User: The target is an ATP-binding protein from Actinomycetota: MEIKIGIQHTARELNLESNLSAEEVEAAVAAALKDGGVLTLADEKDRKVLIPGSKIAYVELGEPTGRRVGFGAI

The starting binder is a nanobody, numbered sequentially along its chain: QVQLQESGGGLVQAGGSLRLSCAASGSISSFSVMGWYRQAPGKQREFVAISDSGIPIYAGSVKGRFTISRDNAKNTVYLQMNSLEPEDTAVYYCNVRNSRGSYWGQGTQVTVSA

Predicted structure:
């Protein structure tokens, strides 16, 4: 599953390929958004990405579900 | 190629504890994701706790009560379940996966009585 992470105050977007399900990523993001939290995710090659929860702007899930869920028509 | 066998399920009173074990027939060190799912009667299988490259992730309903761990030398994944509630009643399944495959155990029943 592709995960795209938007970072506050920059146009930069991080991309990683993950072996997690959408539900599992959502749980990790929710935990990171708590005070002092850090989002830690591994890509398919076990490389870790650490992002302070306070710096996350958005998280977009699903290259296989890349039928733009919010729009629904692709 | 990996076979998984869960154990440690059973009947326990609310507020009690259980420790689930998942023994693998081969090395689990090549699987980046490993953990536990559960399925209650009439419900879909849901995620409980997983370890992604050593990073624990918990479903909101079990966070603070359940702890996942693993012992690569014993090829075993554990789930420590504390403060059990009747809503935790389900068949618990072990899962390990990487980019090449996903493997499931046969399940162990956990029943929490009021």
């Amino acid at each position: 599953m592709e995960i795209k992470i938007g970072i506050q105050h920059t146009a930069r977007e991080l991309n990683l390929e993950s072996n997690l399900s959408a539900e599992e990523v959502e749980a990790a993001v929710a935990a990171a958004l708590k005070d002092g939290g850090v989002l830690t995710l591994a890509d398919e090659k076990d490389r870790k990405v650490l992002i302070p929860g306070s710096k996350i702007a958005y998280v977009e899930l699903g290259e296989p579900t890349g039928r733009r869920v919010g729009f629904g028509a692709i | 190629q990996v076979q998984l066998q869960e154990s440690g399920g059973g009947l326990v009173q609310a507020g009690g504890s259980l420790r689930l074990s998942c023994a693998a027939s081969g090395s689990i060190s090549s699987f980046s994701v490993m953990g536990w799912y559960r399925q209650a009667p009439g419900k879909q299988r849901e995620f409980v706790a997983i370890s992604d490259s050593g990073i624990p992730i918990y479903a909101g309903s079990v966070k603070g009560r359940f702890t996942i761990s693993r012992d690569n030398a014993k090829n075993t994944v554990y789930l420590q379940m504390n403060s059990l509630e009747p809503e935790d009643t389900a068949v618990y399944y072990c899962n390990v996966r990487n980019s090449r495959g996903s493997y499931w155990g046969q399940g162990t029943q956990v029943t929490v009585s009021a």

Advisor: All structures and effects discussed here are computed predictions, plausible but untested by experiment.

User: Binder I50, in CDR2, rests against target E24. Predict the consequence of I50M for target engagement.

Advisor: Probably no change in engagement. Methionine also lies against E24, so one hydrophobic side chain seems to stand in for another. The parent sequence keeps I50.

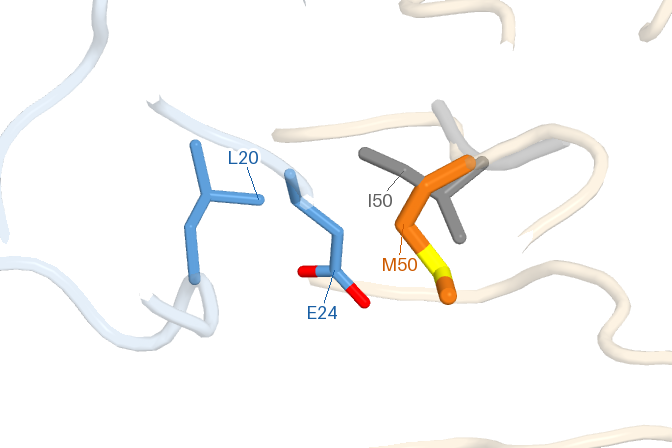
I50M is shown with the old side chain in gray, the new one in orange, and target L20 and E24 in blue. Only one of the repeated predictions is pictured each time, with dashes for its possible hydrogen bonds; some don't hold up in repeat predictions, and the text doesn't count them.

User: Binder S99, in CDR3, only grazes target N19. Does S99N strengthen or weaken the complex with the target?

Advisor: It is predicted to do neither. Asparagine brushes target N19 and E44, probably too lightly to matter, and S99 stays.

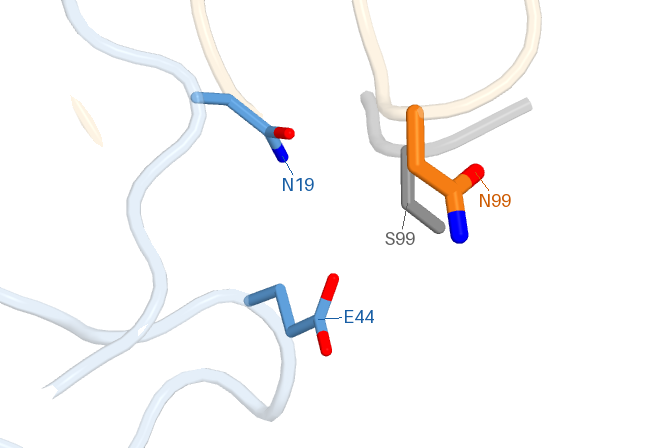
S99N is shown with target N19 and E44.

User: Its neighbor N98 also has marginal contact with target N19. Weaker or stronger: the binder with N98D?

Advisor: Neither, as modelled. Aspartate has a similar shape and keeps the faint contact, and its charge appears to be tolerated. The substitution is not carried forward.

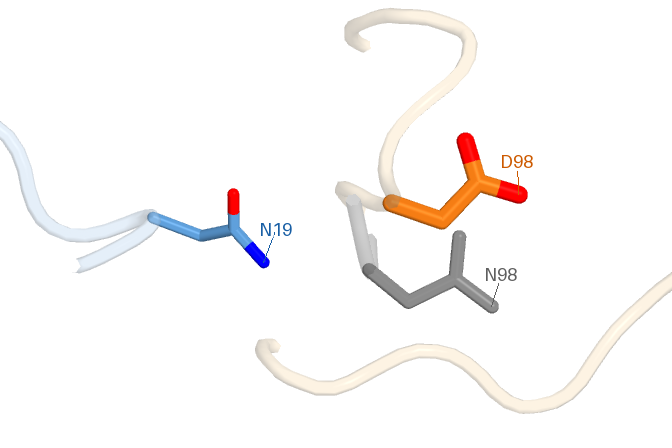
N98D is shown beside target N19.

User: Binder D52, in CDR2, sits against target L20. What does D52N do to target engagement?

Advisor: Stronger engagement is predicted. Asparagine keeps the L20 contact, adds one with target A42 and hydrogen bonds to the A42 backbone. An amide can donate a hydrogen bond where a charged carboxylate cannot, and it is easier to bury beside nonpolar residues, either of which may explain the gain. D52N joins the parent sequence.

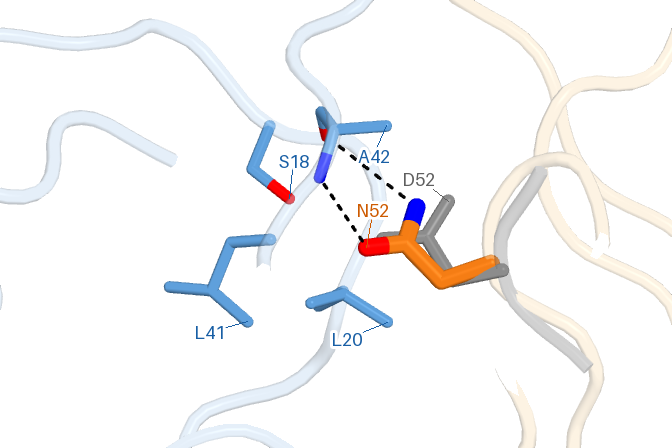
D52N is shown with target S18, L20, L41 and A42.

User: In this new parent sequence, binder I50 touches target L20 and E24. Does I50V strengthen or weaken the complex?

Advisor: It is predicted to strengthen it. Valine, one carbon smaller, stays against E24 but no longer reaches L20. It may fit the space more comfortably than isoleucine, though no new contact explains the gain. I50V is carried forward with D52N.

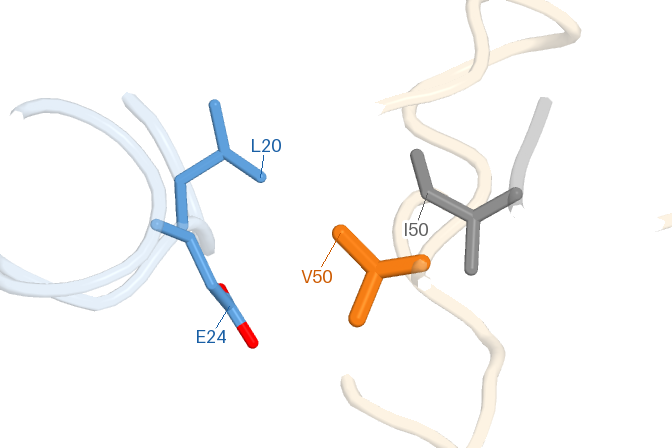
I50V is shown with target L20 and E24.

User: Binder R97, in CDR3, hydrogen bonds to the backbone of target N19 and forms a salt bridge with target E24. Weaker or stronger: the R97Y mutant?

Advisor: Much weaker, by prediction. The mutant cannot be placed reliably on the target, so its contacts are unknown. Tyrosine lacks arginine's positive charge and flexible reach, which suggests that an anchor is lost. R97 stays.

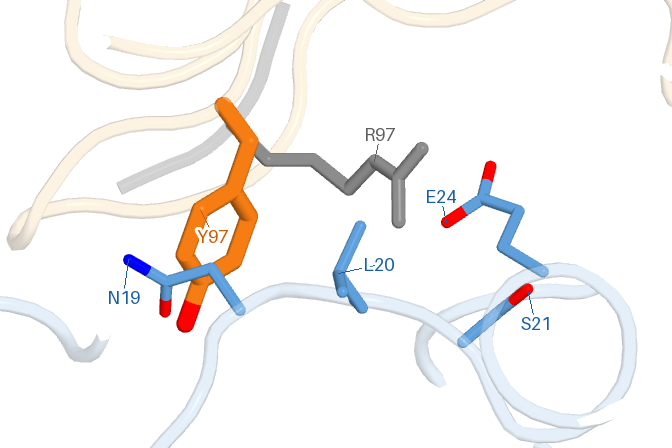
R97Y is laid onto the parent's pose, with target N19, L20, S21 and E24.

User: Binder S102, in CDR3, just skims target R68. Predict the consequence of S102N for target engagement.

Advisor: Probably no change. Asparagine makes no lasting contact with the target, implying that the brush with R68 contributes little. The parent sequence keeps S102.

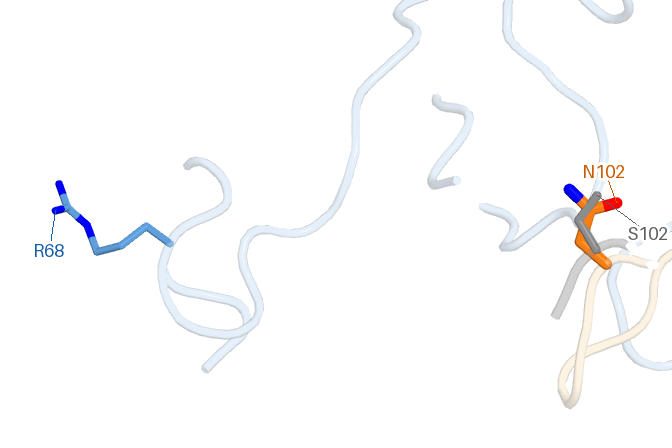
S102N is shown with target R68.

User: Back to binder R97, with its bonds to the target's N19 backbone and E24 side chain. Does R97H strengthen or weaken the complex?

Advisor: It is expected to weaken it greatly. Histidine hydrogen bonds to E24, but the salt bridge and the backbone bond are gone. The binder shifts, and its S32 and N52 lose their hydrogen bonds to target N19 and A42, respectively. Histidine is shorter and mostly neutral, so both substitutions here point to a need for arginine's charge and reach. R97 is retained.

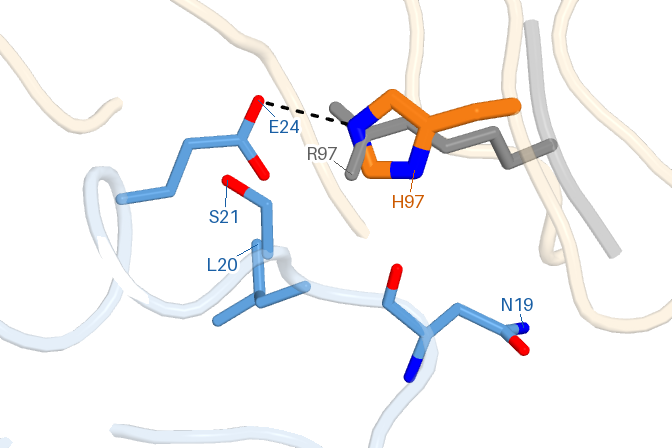
R97H is shown with target N19, L20, S21 and E24.

User: Binder S32, in CDR1, hydrogen bonds to target N19. Weaker or stronger: the binder with S32A?

Advisor: Weaker, as predicted by the model. Alanine has no hydroxyl and makes no steady target contact. Binder N52 also loses its bond to the target A42 backbone, while the backbone of binder S53 gains one to target K48. That exchange apparently fails to cover the losses, and the substitution is dropped.

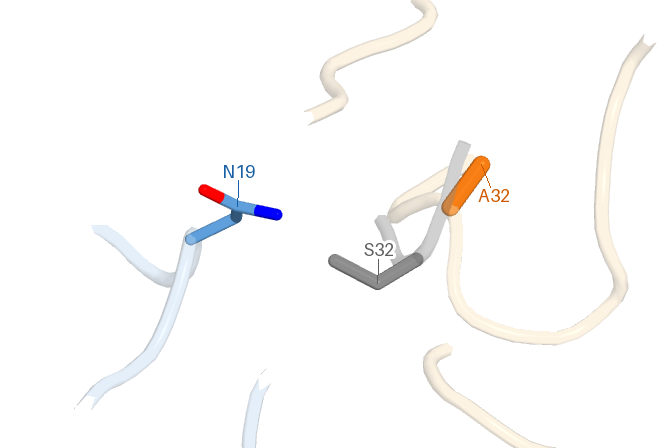
S32A is shown beside target N19.

User: Binder V33, also in CDR1, nestles against target N19 and L20. How does V33K affect target engagement?

Advisor: Weaker engagement is predicted. Lysine gives up those contacts and forms a salt bridge with target E24. Binder R97 loses its own bridge to E24 and settles against N19, and binder N52 loses its bond to the target A42 backbone. The new charge seems to compete with R97 for the same partner. V33 stays.

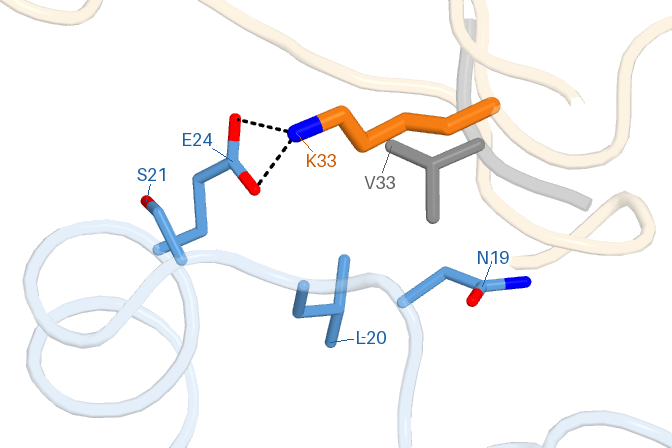
V33K is shown with target N19, L20, S21 and E24.

User: Binder I55, in CDR2, lies across the target's strand residues T40, L41, A42 and K48. Does I55T strengthen or weaken the complex?

Advisor: It weakens the modelled complex. Threonine keeps only the T40 contact, probably because it is too small and polar to cover the surface that isoleucine spans. The parent sequence keeps I55.

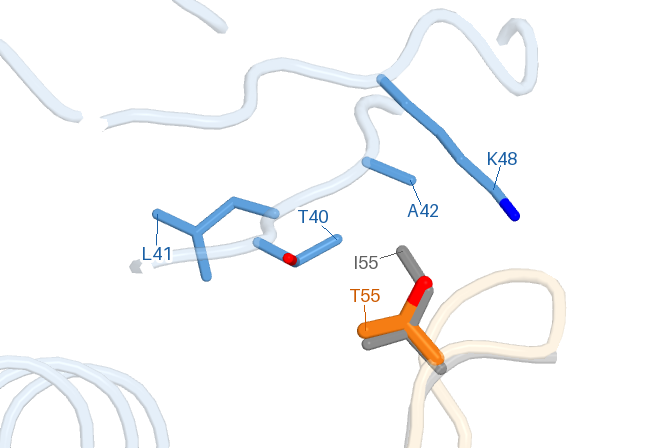
I55T is shown with target T40, L41, A42 and K48.

User: Binder S32 still has its hydrogen bond to target N19. Weaker or stronger: the S32N mutant?

Advisor: Stronger, according to the prediction. Asparagine keeps a hydrogen bond to N19 and adds one to the backbone of target D43. Together with the alanine mutant, this suggests that the position rewards hydrogen bonding: alanine's side chain offers none, serine reaches N19, and the longer amide links separate stretches of the target. S32N joins D52N and I50V in the parent sequence.

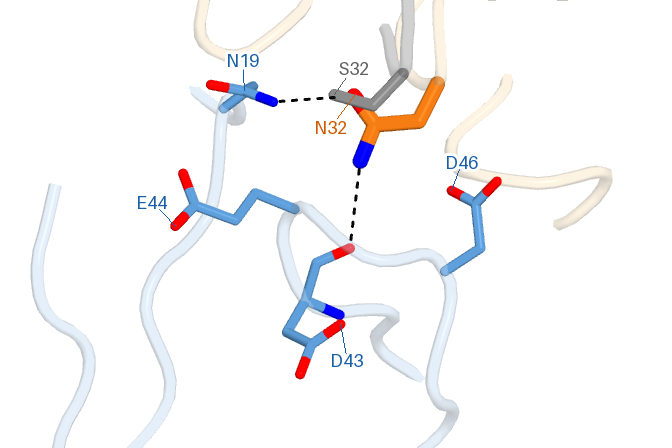
S32N is shown with target N19, D43, E44 and D46.

User: Binder N52 touches target L20 and A42 and hydrogen bonds to the A42 backbone. Predict the consequence of N52F for target engagement.

Advisor: Weaker engagement is expected. The ring contacts target L20, L41 and A42 but cannot make the hydrogen bond, and binder V33 loses touch with target N19 and L20. The extra bulk may hold that part of the binder away. Like the original aspartate, phenylalanine lacks the amide that seems to suit this spot, so N52 stays.

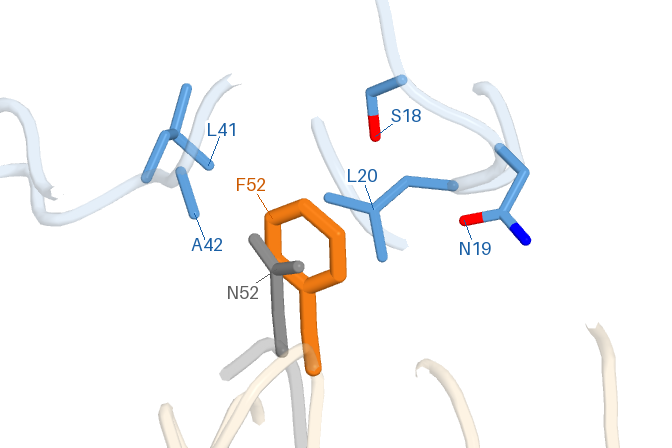
N52F is shown with target S18, N19, L20, L41 and A42.

User: Binder S53, in CDR2, leans on target D46 and hydrogen bonds to it. Does S53D strengthen or weaken the complex?

Advisor: It is predicted to weaken it severely. Aspartate touches target A42, but the hydrogen bond is gone and a negative charge now sits close to D46. Repulsion between the carboxylates is the likely cause, and S53 is kept.

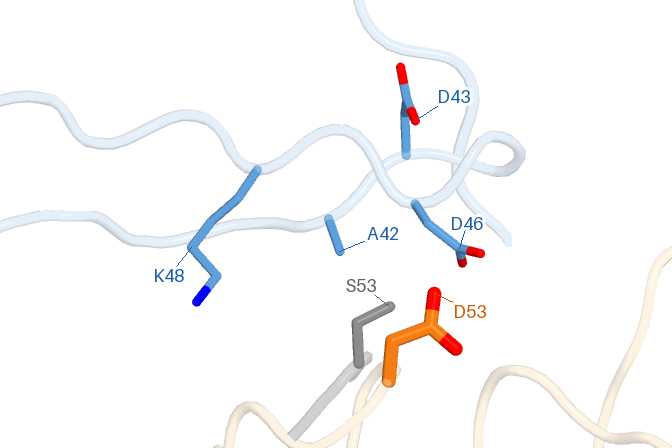
S53D is shown with target A42, D43, D46 and K48.

User: Binder I57, in CDR2, fits against target L20 and the target's helix residues A27 and A28. Weaker or stronger: the binder with I57F?

Advisor: Weaker, as computed. Phenylalanine keeps L20 and A28 but trades A27 for target L41. Meanwhile binder V33 parts from L20, and binder N52 loses both its contact and its hydrogen bond with target A42. The ring is probably too bulky to fit without disturbing its surroundings. I57 stays.

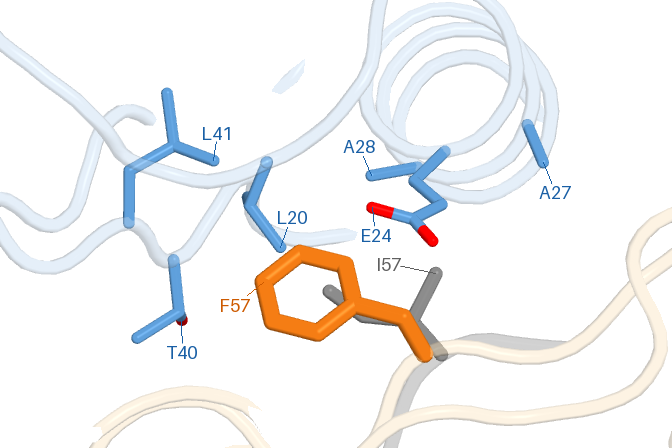
I57F is shown with target L20, E24, A27, A28, T40 and L41.

User: Binder N98 still only grazes target N19. What does N98S do to target engagement?

Advisor: Weaker engagement is predicted. Serine grazes N19 much as asparagine and aspartate do, so the contacts do not explain why this substitution costs something when N98D does not. The parent sequence keeps N98.

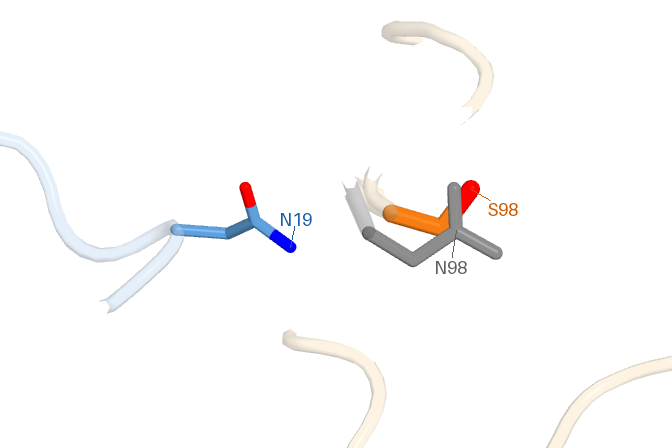
N98S is shown beside target N19, with the parent binder laid onto the mutant's pose.

User: Which design comes out best overall?

Advisor: The best carries S32N, I50V and D52N: QVQLQESGGGLVQAGGSLRLSCAASGSISSFNVMGWYRQAPGKQREFVAVSNSGIPIYAGSVKGRFTISRDNAKNTVYLQMNSLEPEDTAVYYCNVRNSRGSYWGQGTQVTVSA

It is predicted to engage the target far better than the starting binder, though confidence in its modelled interface is moderate.

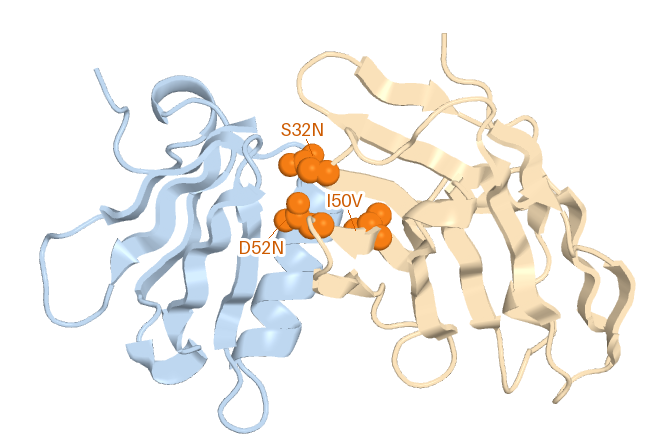
The final complex has the target in pale blue, the binder in pale orange, and the side chains that differ from the start as orange spheres.

User: What does this target want from a binder?

Advisor: The predictions favor well-placed polar side chains around a snug hydrophobic patch. Binder R97 appears to be an anchor, pairing with target E24 while bonding to the target N19 backbone. Binder S53 supplies a small, neutral hydrogen-bond partner for target D46. Asparagine is preferred at binder positions 32 and 52, where the amides reach the target backbone at D43 and A42, respectively, with N32 also holding N19.

For the nonpolar contacts, the predictions favor branched aliphatic side chains: binder V33 against target N19 and L20, V50 against target E24, I55 across the target's strands, and I57 against target L20, A27 and A28. The binder's framework also takes part, with Y37 hydrogen bonding to target E24 and F47 lying along the target helix, although no mutant tests either.

The largest predicted losses come from replacing binder R97 or putting a negative charge beside target D46. The predictions also argue against phenylalanine at binder position 52 or 57, a competing positive charge at 33, a smaller polar residue at 55, a side chain unable to hydrogen bond at 32 and, for unclear reasons, serine at 98.